The patch of this Herpetosiphon ester cyclase covered by the nanobody was mostly loop, with a little strand and helix around it. It offered a mixture of hydrocarbon side chains, polar groups and glycines, which leave the backbone exposed. Every structure and binding effect described here was computed, and none was measured.

The target sequence was: MSEQITLNRQIVHQFIEQCWNQKNLNRSEQLLSPDYVDHAYQPANQAGLIAILEQLSRSFPDHQQQILQTVAEADRVVVQLRFRATHLGEFRGIAPTGQTVDVAVYRMYRLAQGRIAEHWALFDTAGLFQQLQVSLDGQKACQR

The starting nanobody, numbered sequentially along its chain, was: EVQLVESGGGLVQAGGSLRLSCVASGIGANLDAMAWYRQPPGNERDWVATIRGGITVYADSVKGRFTVSRDNAKNTLYLQMNSLEPEDTATYYCWDFDKKIWGQGTLVTVSS

The predicted pose of the binder on its target:
């Protein structure tokens, strides 16, 4: 594994911990390129990243993403993550269920000059809503 | 065998305040993961606020006006409602996420 690839893996692992797990935007933004592009969120820049982190923290305030595997080649790092959280606030029109959710996330990062320049993600949204829907069925039956 | 009983509802003028209580009783009663809901007349129950492990989350319609707190020694959950509006008129219920039980409800009427 090249020295650059090793460094790139470490930078991505640092970013996952500082941004997604610690929610420390001041520290984590130092790992981003000034021209950072985020293909997963809207707007496709740091503002979109901030917005999704705020939404997740409001709806799933205890959310954590555990790194399961990392694959790196050239200037790309791909991480397989386990997203775990408790649904304690409204999320996309769904009232909190109190349900603990456990779903997969894959993220790809492109690095340039020792900083994260681009981000892509696949989040198991279908799995998330399936886990929430089971809890909602029980709760709706009691609302009458 | 846990039961939840709400109280503190009543008639209040717009701009006024009320504090609701939800007392949990029975073997295994606790207030670890709780929510407040409200059901306006003729409508579905709407989520109001959640409390778990020191974390509180509020619906946008009540944020800044309502505060959830609890007294674990009394097994009581509170909802402090300030700056009440006619739109806050509803039957208020507490909900236990872990035990999946509702309270009986307490009626709040906010007059203009």
């Amino acid at each position: 594994m090249s020295e650059q690839i090793t460094l790139n893996r470490q930078i991505v692992h640092q970013f996952i911990e500082q941004c997604w797990n610690q929610k420390n935007l001041n520290r984590s933004e130092q790992l981003l390129s000034p021209d950072y592009v985020d293909h997963a969120y809207q707007p496709a820049n740091q503002a979109g990243l901030i917005a999704i982190l705020e939404q997740l923290s409001r709806s799933f305030p205890d959310h954590q993403q555990q790194i399961l595997q990392t694959v790196a080649e050239a200037d790309r790092v791909v991480v397989q993550l386990r997203f775990r959280a408790t649904h304690l606030g409204e999320f996309r029109g769904i009232a909190p269920t109190g349900q603990t959710v456990d779903v997969a996330v894959y993220r790809m990062y492109r690095l340039a000059q020792g900083r994260i320049a681009e981000h892509w993600a696949l989040f198991d949204t279908a799995g998330l809503f399936q886990q929430l829907q089971v809890s909602l069925d029980g709760q709706k039956a009691c609302q009458r | 065998e846990v039961q939840l009983v709400e109280s503190g509802g009543g008639l209040v003028q717009a701009g006024g305040s009320l504090r609701l209580s939800c007392v949990a009783s029975g073997i295994g009663a606790n207030l670890d993961a709780m929510a407040w809901y409200r059901q306006p007349p003729g409508n579905e129950r709407d989520w109001v606020a959640t409390i778990r492990g020191g974390i509180t989350v509020y619906a946008d319609s009540v944020k800044g006006r309502f505060t959830v707190s609890r007294d674990n020694a009394k097994n009581t959950l509170y909802l402090q409602m300030n700056s009440l509006e006619p739109e806050d008129t509803a039957t208020y219920y507490c909900w236990d996420f872990d035990k999946k039980i509702w309270g009986q409800g307490t009626l709040v009427t906010v007059s203009s």

The binder's CDR2 gathered around target Leu88 and Pro61, while Phe97 in CDR3 lay against target Pro96, Thr97 and Gly98. From the framework, Trp47 rested on target Gly89, Glu90 and Pro96, and Tyr37 hydrogen-bonded to target Gln139 and the Pro96 backbone. Each design was built on the best one so far, the baseline, and compared with it.

The first design carried F97I, and its predicted affinity fell sharply. The binder's flat ring had covered target Pro96, Thr97 and Gly98, but with isoleucine no reliable pose emerged. A smaller, branched side chain probably could not lie across that stretch as well.

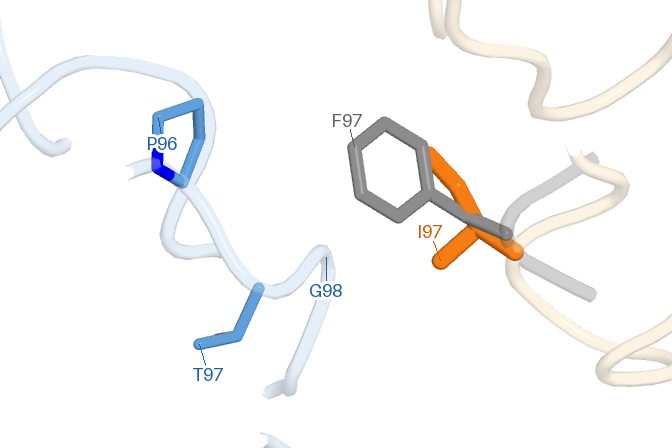
F97I beside target Pro96, Thr97 and Gly98, with the old side chain gray, the new one orange and the target blue. Each close-up shows one of several predicted models, with close polar atoms joined by dashes; some don't hold up in repeat predictions, and the text doesn't count them.

Next came R52T/I55V/V57I/F97Y, which was modelled to bind far less strongly than the baseline. The swaps altered CDR2 residues touching target Leu88, Gly89 and Pro61, as well as the CDR3 ring. The complex could not be placed with confidence, and no single swap could be blamed.

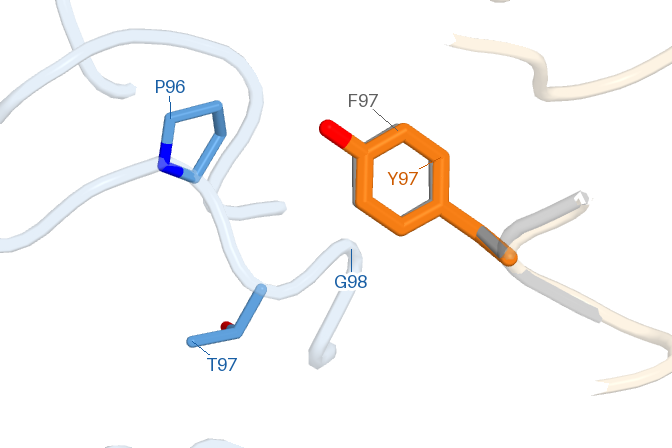
F97Y near target Pro96, Thr97 and Gly98, with the variant laid onto the earlier design's pose.

With Y58F, one would expect about the same binding as the baseline. This CDR2 position made no lasting target contact with or without its hydroxyl. Binder Val57 slipped off target Gly89 at no apparent cost, and the swap was not kept.

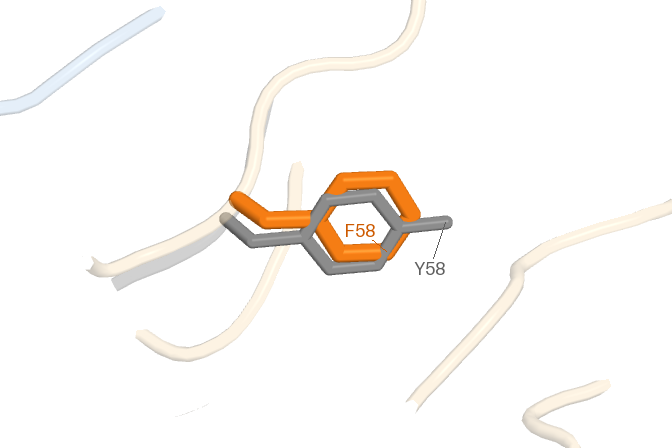
Y58F, with no target residue near enough to draw.

The calculation for D98R suggested essentially unchanged binding. The swap reversed a charge in CDR3, but neither side chain engaged the target steadily. Binder Tyr37 picked up a contact with target Ala95, and the baseline stayed as it was.

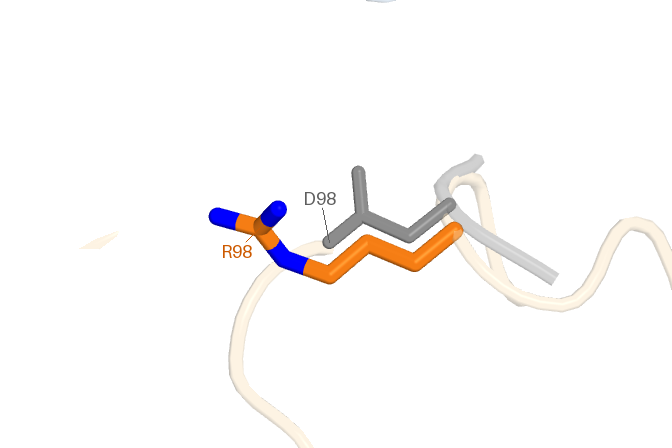
D98R, with no target residue close enough to show.

With R52I, binding was likely to be much poorer. The binder's long arginine had leaned on target Leu88, and the isoleucine variant found no dependable pose. Isoleucine is hydrophobic enough for a leucine partner, so its short reach or branching near the backbone may have been the trouble.

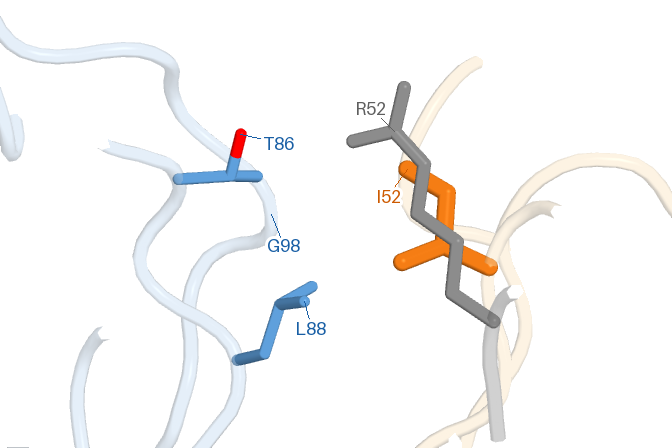
R52I beside target Thr86, Leu88 and Gly98.

F97L seemed to diminish predicted affinity, plainly but less severely than F97I. The ring that had spanned target Pro96 to Gly98 was gone, and the pose became uncertain. Hydrophobicity alone apparently could not replace a flat aromatic face.

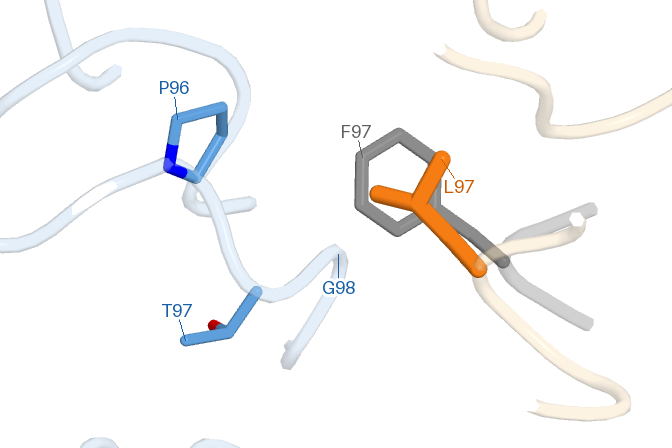
F97L beside target Pro96, Thr97 and Gly98.

For D98K, computed affinity improved, and this design became the baseline. Like the aspartate, the lysine had no persistent target contact, although binder Val57 traded target Gly89 for target Arg58. The contacts did not clearly explain the gain. Nor did charge alone, since arginine here had made little difference.

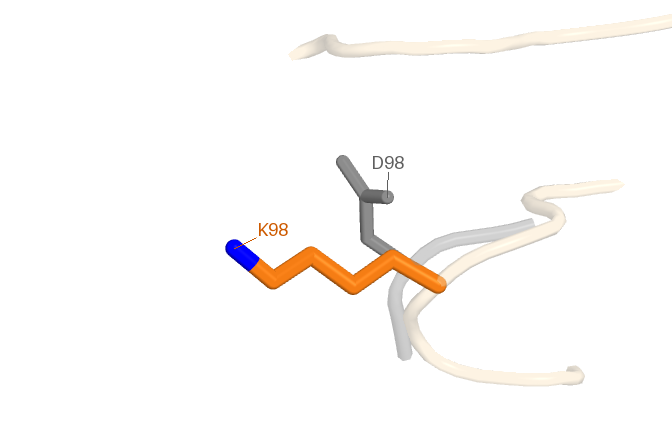
D98K, with no target residue within drawing range.

The F97Y variant was predicted to bind far more weakly than this baseline. Only a hydroxyl was added to the ring lying on target Pro96, Thr97 and Gly98, yet no convincing pose remained. The site may have lacked room for that group, or a partner to repay the cost of burying it.

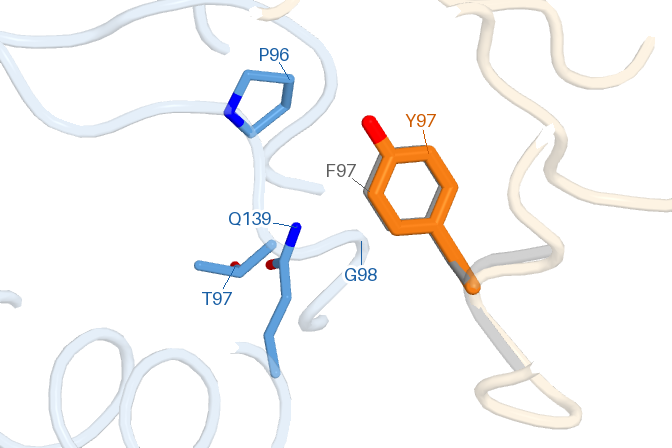
F97Y beside target Pro96, Thr97, Gly98 and Gln139.

Making F97I alongside Lys98, one would expect much weaker binding. As before, removing the ring from target Pro96 to Gly98 left the binder without a trustworthy placement. The neighboring lysine did not rescue it.

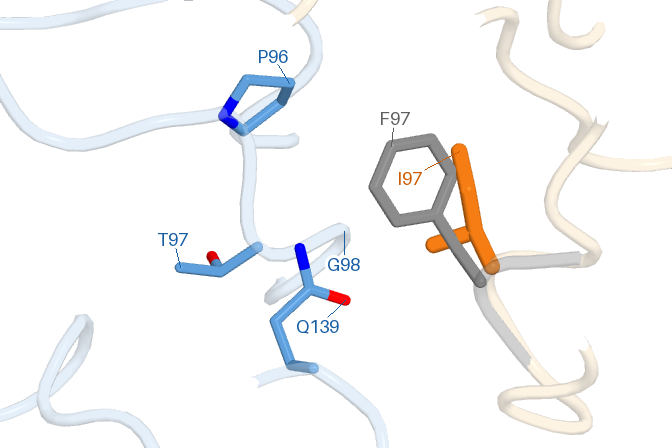
F97I near target Pro96, Thr97, Gly98 and Gln139, with the variant overlaid on the earlier design's pose.

Modelling R52F suggested better binding, and the swap was carried forward. In the baseline, binder Arg52 had hydrogen-bonded to target Thr86 and packed against Leu88. Phenylalanine gave up the hydrogen bond but packed against both, and binder Ile55 also reached Leu88. Given the isoleucine result, the position seemed to reward a side chain that extended far enough, charged or not.

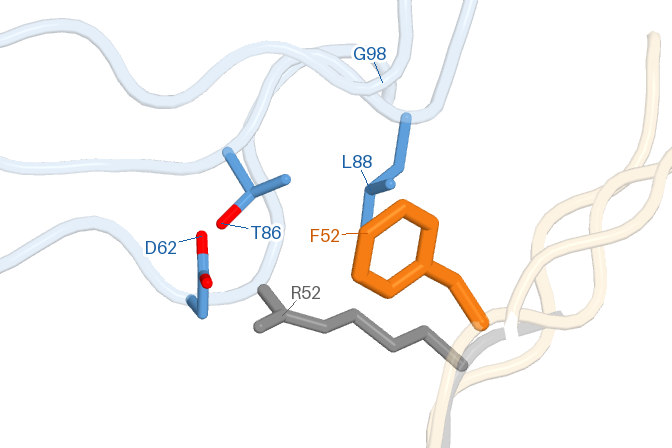
R52F among target Asp62, Thr86, Leu88 and Gly98.

If F97I was made on this baseline, binding was likely to be far poorer. This time the model gave a pose, in which isoleucine touched target Pro96 and Thr97 but missed Gly98. Binder Val57 also lost target Leu88, and a new salt bridge from binder Asp60 to target Arg58 did not compensate. The ring's value may have lain partly in covering the glycine's exposed backbone.

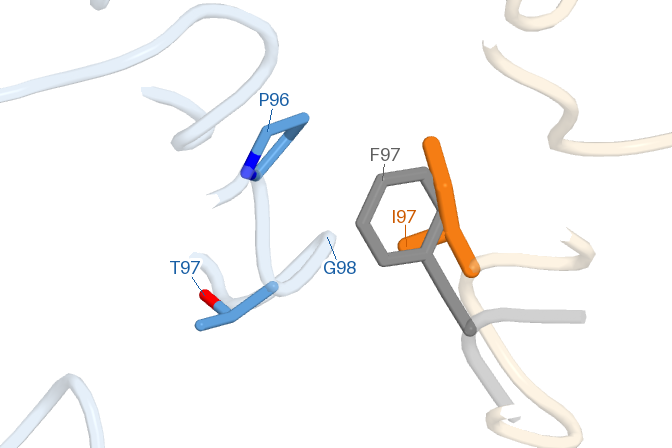
F97I against target Pro96, Thr97 and Gly98.

N30G/A33I/F52K/G54D seemed to enhance predicted affinity, and all four swaps entered the baseline. Where the phenylalanine had only packed, binder Lys52 formed a salt bridge with target Asp62 and a hydrogen bond to Thr86, while still lying against Leu88. Lysine suited that mixed surface, having a hydrocarbon stem and a charged tip.

In CDR1, the new Ile33 just grazed target Thr86, Leu88 and Gly98, while binder positions 30 and 54 still made no stable contact. Binder Lys100 gained target Cys142, and binder Ile55 left Leu88. The salt bridge was a plausible contributor, but no design separated the four swaps.

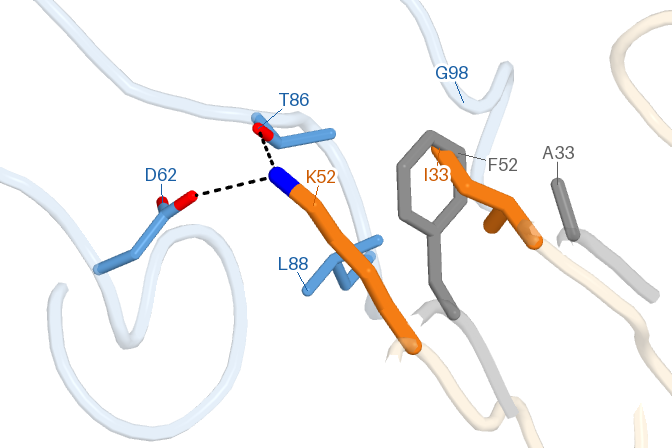
F52K and A33I beside target Asp62, Thr86, Leu88 and Gly98.

For T50L, predicted affinity worsened greatly. Binder Thr50, in CDR2, had both packed on target Leu88 and hydrogen-bonded to its backbone. Leucine touched Leu88 and Pro96 but lost that bond. Binder Ile55 regained Leu88, while Trp47 came away from target Gly89 and Glu90, and Val57 from target Pro61. The extra bulk probably disturbed the surrounding fit.

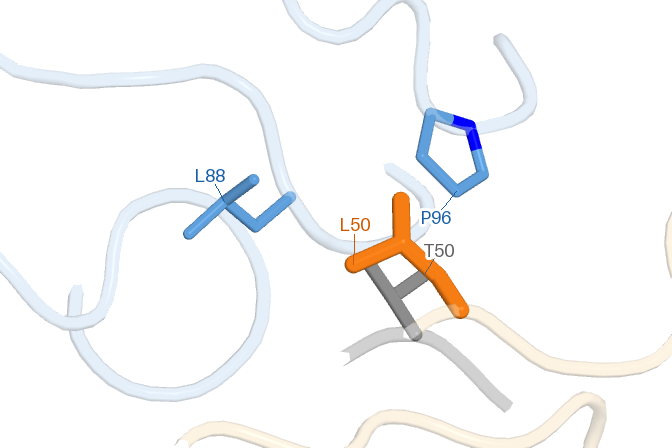
T50L beside target Leu88 and Pro96.

The T50S/K52P/V57L/F97Y variant was computed to bind far less strongly than the baseline, with no clear pose. Proline could not supply the lysine's polar links to target Asp62 and Thr86, and the other swaps changed residues touching target Leu88, Pro61 and Pro96 to Gly98. F97Y had been damaging alone, so this said little about serine or leucine.

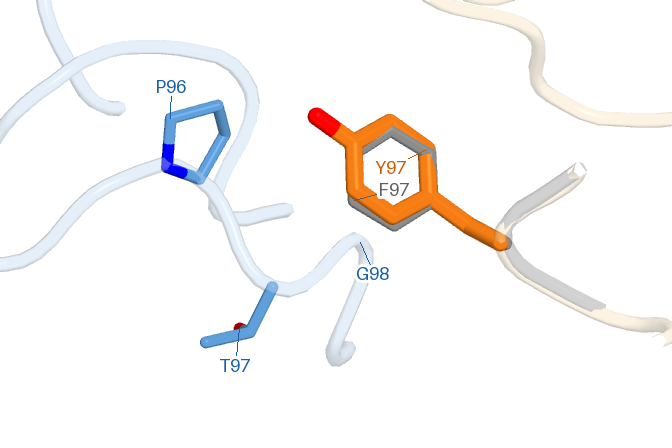
F97Y near target Pro96, Thr97 and Gly98, with the variant superimposed on the earlier design's pose.

From V57W, one would expect far weaker binding. The binder's compact valine had nestled against target Pro61 and Leu88, whereas the tryptophan variant had no settled pose. The indole was probably too large for that space.

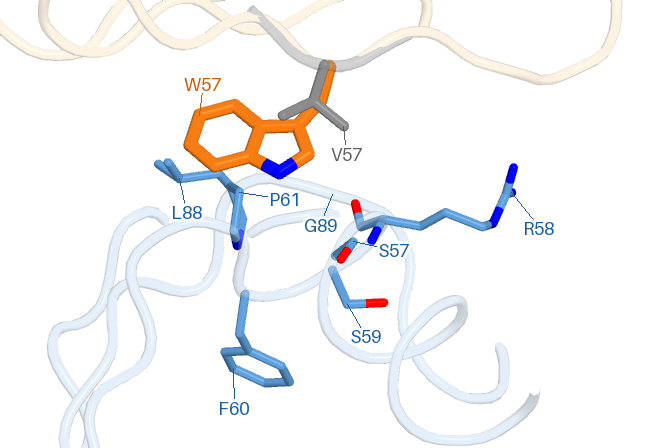
V57W near target Arg58, Pro61, Leu88 and Gly89, with the variant laid onto the earlier design's pose.

The prediction for T50Y suggested much poorer binding. Threonine's packing and backbone hydrogen bond at target Leu88 gave way to an unresolved pose. Tyrosine also has a hydroxyl, but holds it much farther out on a bulky ring. Together with T50L, this pointed to a tight site suited to a small polar residue.

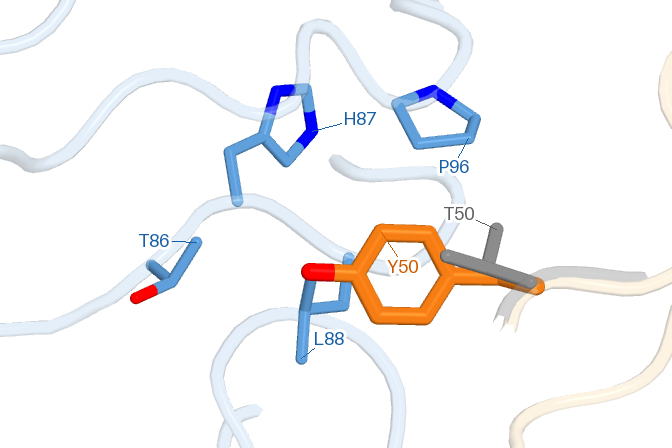
T50Y near target Thr86, His87, Leu88 and Pro96, with the variant overlaid on the earlier design's pose.

The best design overall combined N30G/A33I/R52K/G54D/D98K. It had a confidently modelled interface and was predicted to bind far better than the starting nanobody.

Its sequence was: EVQLVESGGGLVQAGGSLRLSCVASGIGAGLDIMAWYRQPPGNERDWVATIKGDITVYADSVKGRFTVSRDNAKNTLYLQMNSLEPEDTATYYCWDFKKKIWGQGTLVTVSS

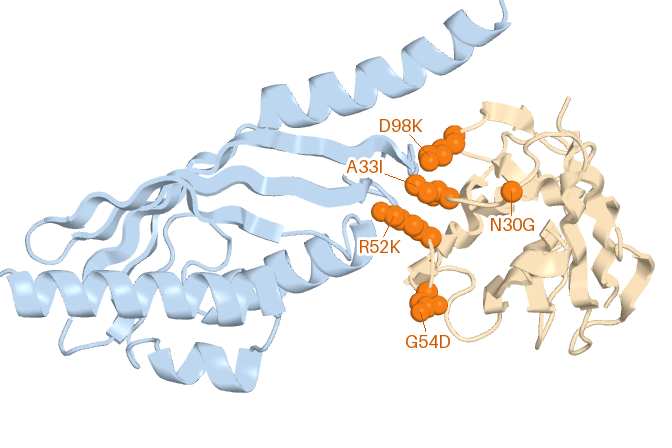
The final complex, with the target pale blue, the binder pale orange and side chains that differ from the start as orange spheres.

For this target, the predictions favored close packing around its Leu88 and across its Pro96 to Gly98. On the binder, that meant phenylalanine at 97, small hydrogen-bonding threonine at 50 and compact valine at 57. Position 52 did best with a far-reaching side chain, either phenylalanine or, in the best combination, a lysine meeting target Asp62 and Thr86. Binder Trp47, Ile55 and Lys100 completed the interface but were never swapped alone, and lysine at 98 helped for reasons that remained unclear. The predictions argued against isoleucine, leucine or tyrosine at 97, isoleucine at 52, and added bulk at 50 or 57.